User: A tryptophan sits among lysines on a helix of my target, a flavodoxin domain-containing protein from Bacillota. How does a 73-residue minibinder fit there?

Target: MRSIVIYKSQTGFTKKYAEWIAEELGADIFHVSEANVDKLQNYDTVIYGGGLYAGGISGAKFITENSDSLKGKKVIVFATGASVGRAEEIDGVRNKNFTAEQQKYIKFFYLRGGFNYKKLSTLNKILMTFLKWKLKKKKDLTPDEQGMLAAYDHPMDFVEKKNIQELVVYANS

Starting binder: DIDIDEEDLKEYSKEVLRKILREMFEFMMELFEEIIFGDDDDDDEIEDLIEELPEMMELYLKLLKVLEKMERQ

Expert: The structures and every shift in binding are computed predictions, unconfirmed by measurement. The binder's second and third helices flank that tryptophan, target W133, while binder E11 and Y12 meet the target loop around S58.

User: Will D3R+L9I+M70K let the binder engage the target more strongly?

Expert: No, about as strongly, by prediction. The pose shifts, and binder R3 trades a backbone hydrogen bond with target T122 for one with A54, also touching Y53 and M128. The other two positions lose faint contact with target K61. The start remains the running best.

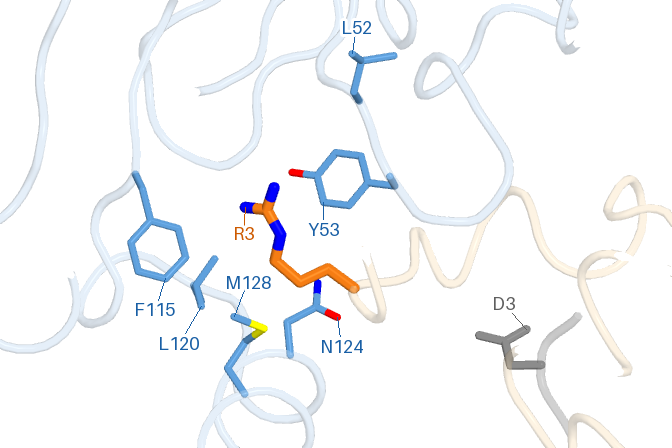
D3R near target Y53, N124 and M128, with the old side chain overlaid in gray, the new in orange and target residues in blue. These views use one predicted model apiece and draw its polar contacts as dashes; the text goes by what most predictions agree on, which may be fewer bonds.

User: Does V16G+E30A+L49Y retain, exceed or fall short of the running best's binding?

Expert: It is predicted to fall far short, with no reliable pose. Binder V16 touched target N97, E30 paired with K137, and L49 lay against W133, K136 and K137. Alanine cannot keep the salt bridge, and glycine may loosen the helix.

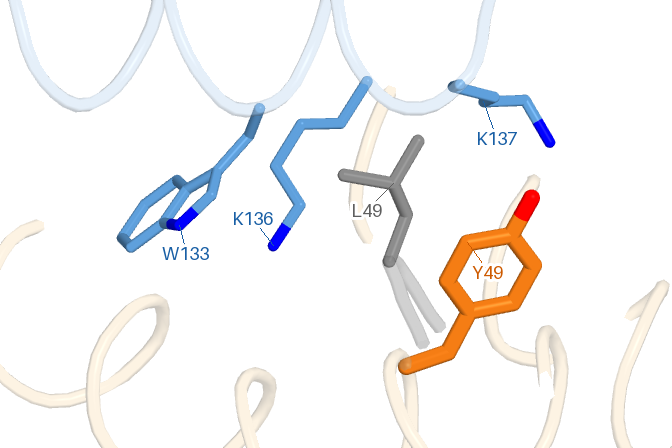
L49Y beside target W133, K136 and K137.

User: With S13Y+M24W+F27W+M56F, would binding suffer?

Expert: Yes, predicted binding suffers badly, and no clear pose emerges. Binder M24, F27 and M56 fitted around target F130 and W133, where larger rings may not find room.

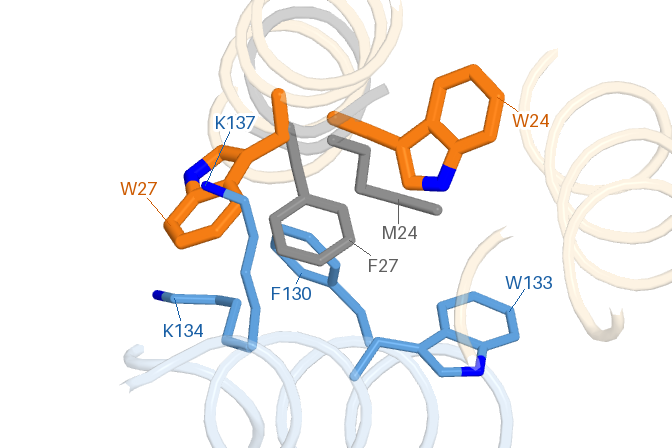
F27W and M24W overlaid near target F130 and W133.

User: Which way does binding move with E11L+Y12R+L31V+E52A?

Expert: Sharply downward in the prediction, leaving the pose uncertain. Binder E11 hydrogen-bonded to target S58 and N124, and E52 to W133, which leucine and alanine side chains cannot do. Binder Y12 also gives up its ring against target L123 and L127.

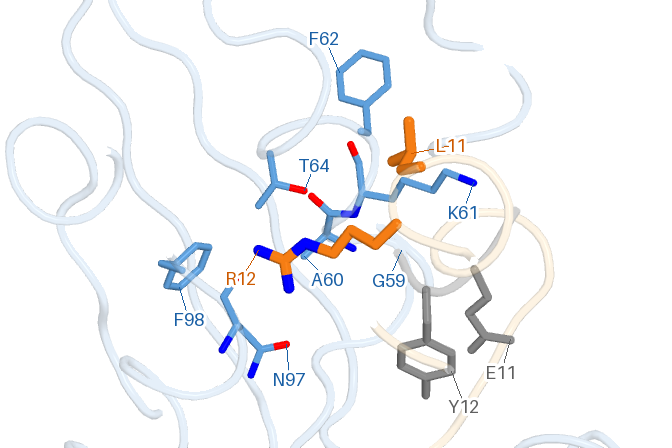
E11L and Y12R overlaid near target G59, K61 and N97.

User: Will Y12I+F27E+E30Q strengthen the interaction?

Expert: No, it is predicted to be far weaker, without a dependable pose. Isoleucine lacks binder Y12's hydroxyl for bonding to target N124, and glutamate puts charge where F27 covered target F130 and W133. Either could be costly.

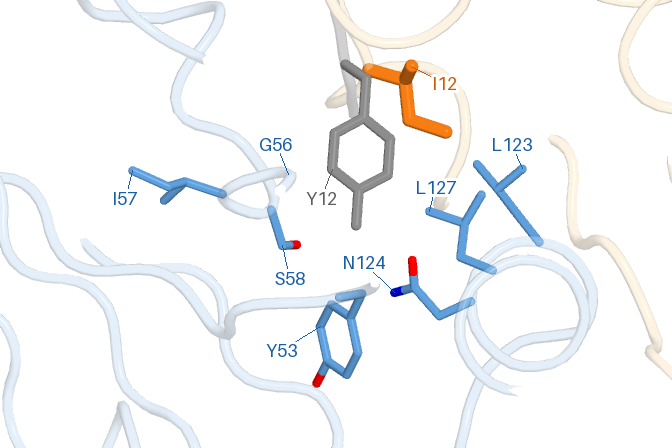
Y12I overlaid near target I57, L123, N124 and L127.

User: How does L9T+E11D+L59N+K62R compare with the running best?

Expert: It exceeds it in predicted binding and becomes the running best. Binder D11 loses side-chain hydrogen bonds but forms a salt bridge with target K8, keeping its backbone bond to G59. Binder E52 also pairs with target K136. These charge pairs may outweigh binder N59's lost contact with target T129 and W133, though no mutation can be credited alone.

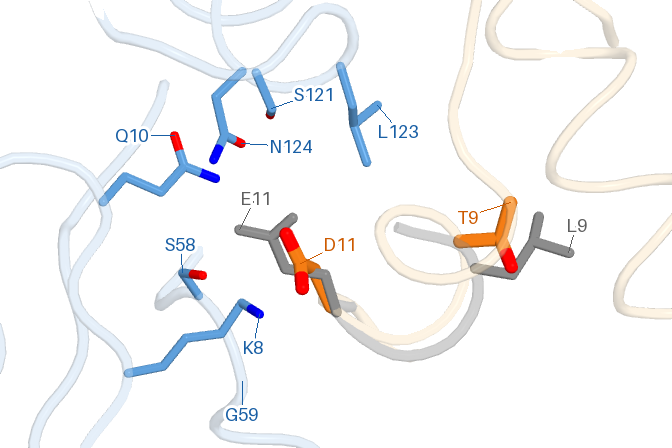
E11D and L9T near target K8, S58 and G59.

User: Would I20T+E45K+L49R hurt binding?

Expert: Yes, predicted binding drops. Binder T20 exchanges packing against target L127 for a hydrogen bond to K96. Binder R49 only grazes target K137, losing leucine's fit against W133. Both new positive charges face target lysines, which probably repel them.

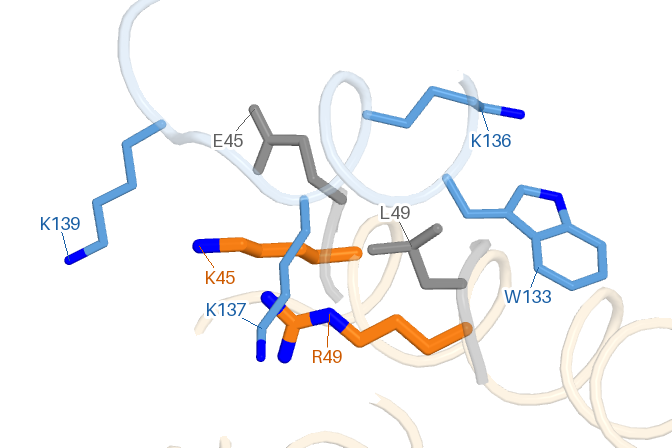
L49R and E45K near target W133, K136, K137 and K139.

User: Where does D8E+Y12S+V16W+E52R take binding?

Expert: Steeply down, by prediction, with no settled pose. Serine is too small to replace binder Y12's ring, and E52R reverses the charge paired with target K136.

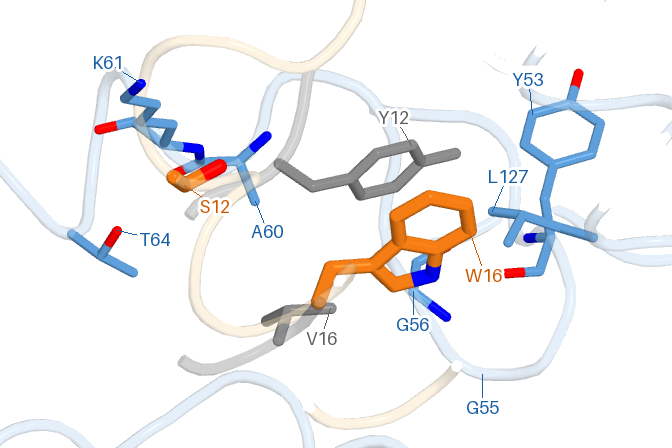
Y12S and V16W overlaid near target G56, K61 and L127.

User: Will K19E+L31W+D43W give a stronger hold?

Expert: No, a weaker one is predicted. Binder K19 donated hydrogen bonds to the backbone of target N95 and K96, which glutamate cannot do. Binder W31 reaches target W133 and K137, but L49 loses contact with K136 and K137, perhaps crowded out.

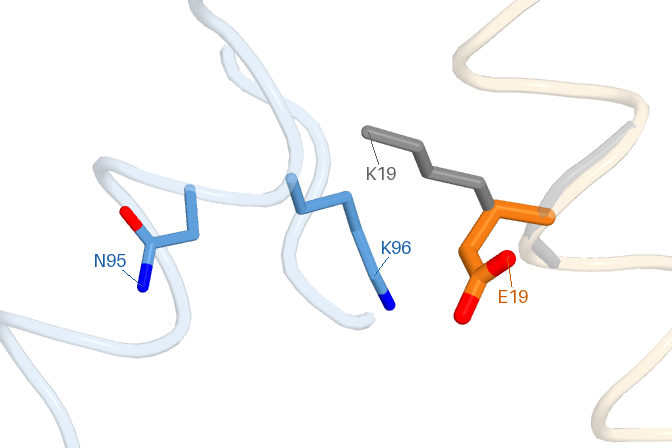
K19E beside target N95 and K96.

User: Does I4Y+S13R+K19E+F27D match the running best?

Expert: It falls far short in the prediction, and its pose is unresolved. Binder K19's hydrogen bond donor goes again, while aspartate replaces F27's ring. Target K134 and K137 are close, but this spot seems to favor nonpolar packing over an opposite charge.

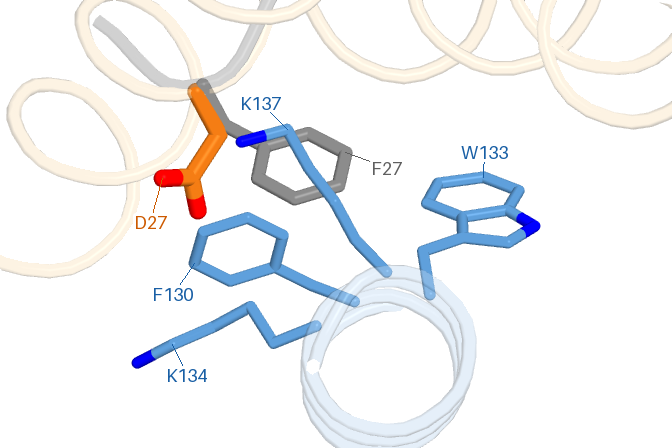
F27D overlaid near target F130, W133, K134 and K137.

User: Would binding suffer with Y12K+M56K+Q73D?

Expert: Yes, heavily, by prediction, with no trustworthy pose. Lysines replace binder Y12, against target L123 and L127, and M56, against W133. Charge probably suits neither nonpolar surface.

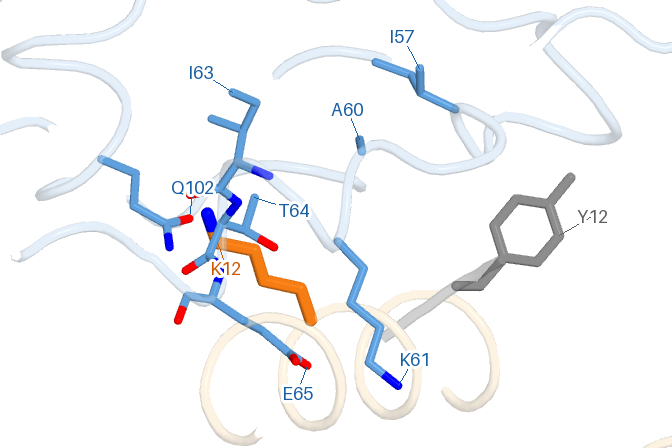
Y12K overlaid near target I57, K61 and E65.

User: Which direction does K10E+D11T+K19Y+E52M push binding?

Expert: Far downward, the prediction says, and the placement is unclear. Binder D11 and E52 lose the charges that paired with target K8 and K136, and K19 loses its amine.

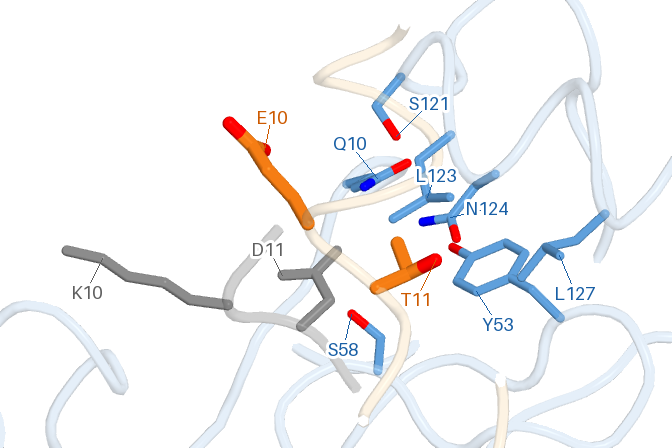
D11T and K10E overlaid near target S58, L123 and N124.

User: Will F27D+E45D+M56F engage the target more strongly?

Expert: No, much less strongly as modelled, with no firm pose. Binder E45 only brushed target K136, so the likelier causes are the changes at F27 and M56, both against target W133.

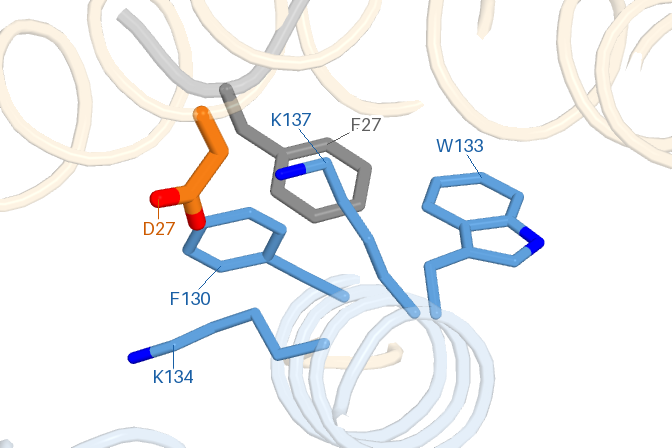
F27D overlaid beside target F130 and W133.

User: Does L49R+E52A+M56I retain the running best's binding?

Expert: It is predicted to fall far below, without a convincing pose. All three binder positions contacted target W133. Arginine brings positive charge toward target K136 just as alanine removes its salt-bridge partner.

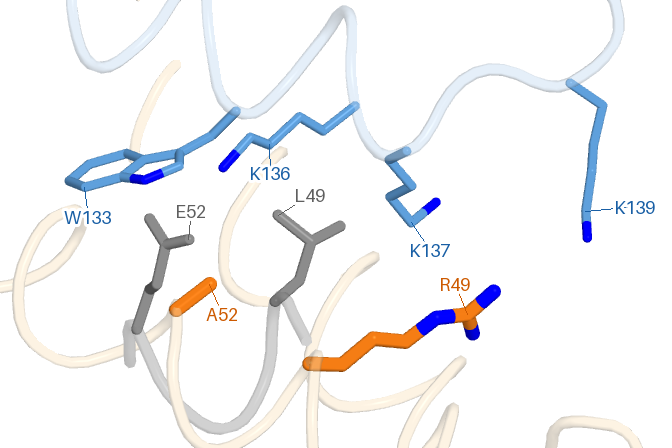
L49R and E52A overlaid near target W133, K136 and K137.

User: Would D3E+K19M+G38L+M56V cost any binding?

Expert: Yes, a loss is predicted. Binder M19 still touches target K96 but makes no backbone hydrogen bonds. Binder V56 keeps contact with target W133, while E52 gains packing there and E55 loses it, suggesting an altered fit.

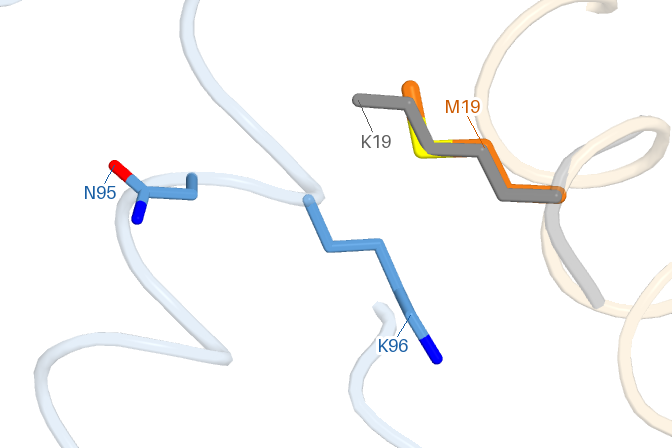
K19M beside target N95 and K96.

User: How does binding move with D3I+E23T+M56L?

Expert: Far down in the prediction, with the pose in doubt. Threonine cannot reproduce binder E23's salt bridge with target K96, and branched leucine may fit target W133 less well than flexible methionine.

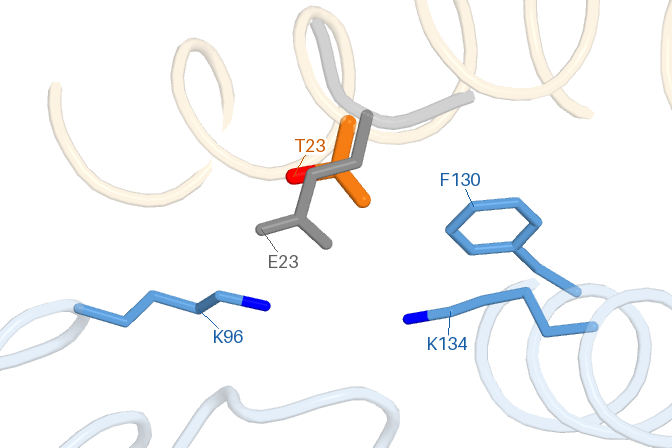
E23T overlaid near target K96, F130 and K134.

User: Will V16A+K19W+D42S tighten binding?

Expert: No, it is predicted to weaken. Binder positions 16 and 19 let go of target N95, K96 and N97. Binder D11 and Y12 also lose some contacts with the target's G56 to G59 loop, and gains such as binder D8's hydrogen bond to target S121 apparently do not compensate.

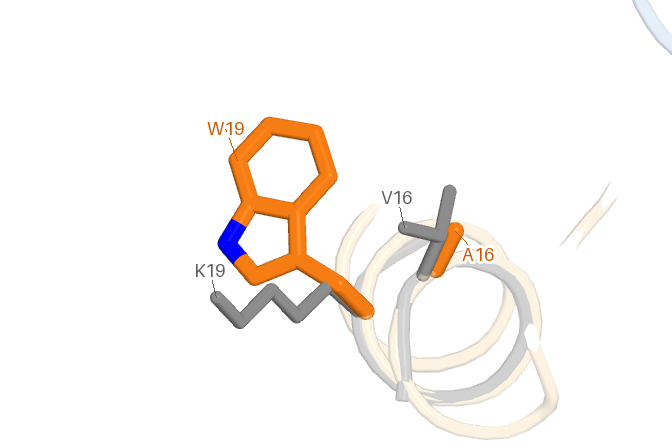
K19W and V16A with the old binder overlaid, and no target residue close enough to draw.

User: Does I2P+D3M+M70L retain, exceed or fall short of the running best?

Expert: It exceeds it in predicted binding and is carried forward. Binder position 3, which only grazed target T122 in the running best, regains its backbone hydrogen bond there. Binder P2 may stiffen the tail, while L70 just brushes target K61, as methionine did. These small contact changes only partly explain the gain.

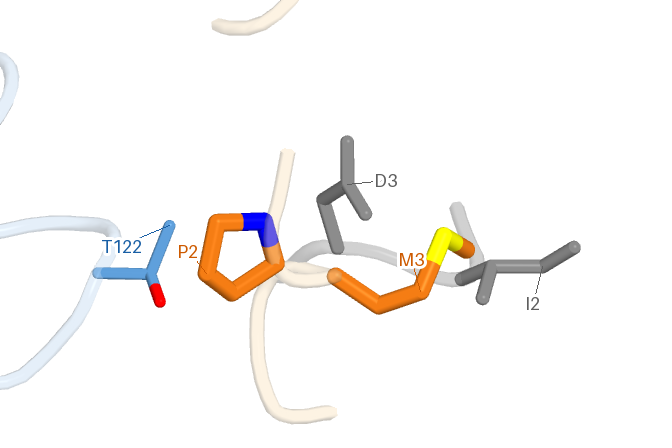
D3M and I2P beside target T122.

User: Which design is best overall, and what does this target want?

Expert: That last design, I2P+D3M+L9T+E11D+L59N+K62R+M70L relative to the start, has the best predicted binding and a confidently modelled interface.

Final binder: DPMIDEEDTKDYSKEVLRKILREMFEFMMELFEEIIFGDDDDDDEIEDLIEELPEMMENYLRLLKVLEKLERQ

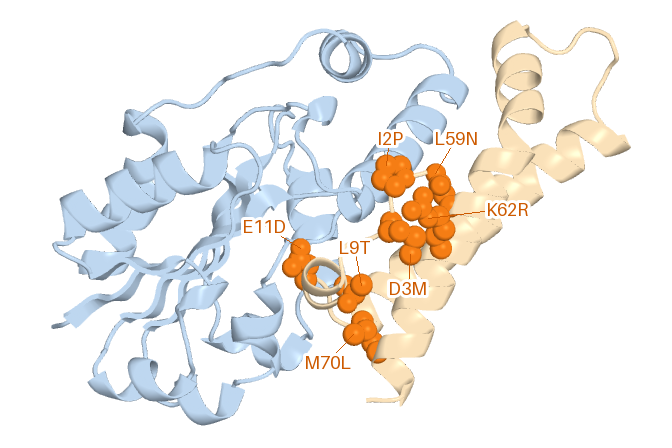
The final complex, with the target pale blue, the binder pale orange and the changed side chains as orange spheres.

Mutations came in groups in every round, so preferences at single positions are inferences. The predictions favor a nonpolar center: binder F27, L49 and M56 around target W133, with M24 against F130 and I20 against L127. Binder Y12 provides another anchor, lying between the target's S58 loop and L123 and L127 while hydrogen-bonding to N124.

Around these, they favor acids at binder positions 11, 23, 30 and 52, facing target K8, K96, K137 and K136 respectively. Binder K19 supplies a long donor for the target backbone at N95 and K96. The binder's N-terminal tail and positions 59 and 62 appear more tolerant.

The predictions argue against charge or extra bulk in the nonpolar center, positive residues facing target K136 and K137, and replacing binder Y12, K19, F27 or M56.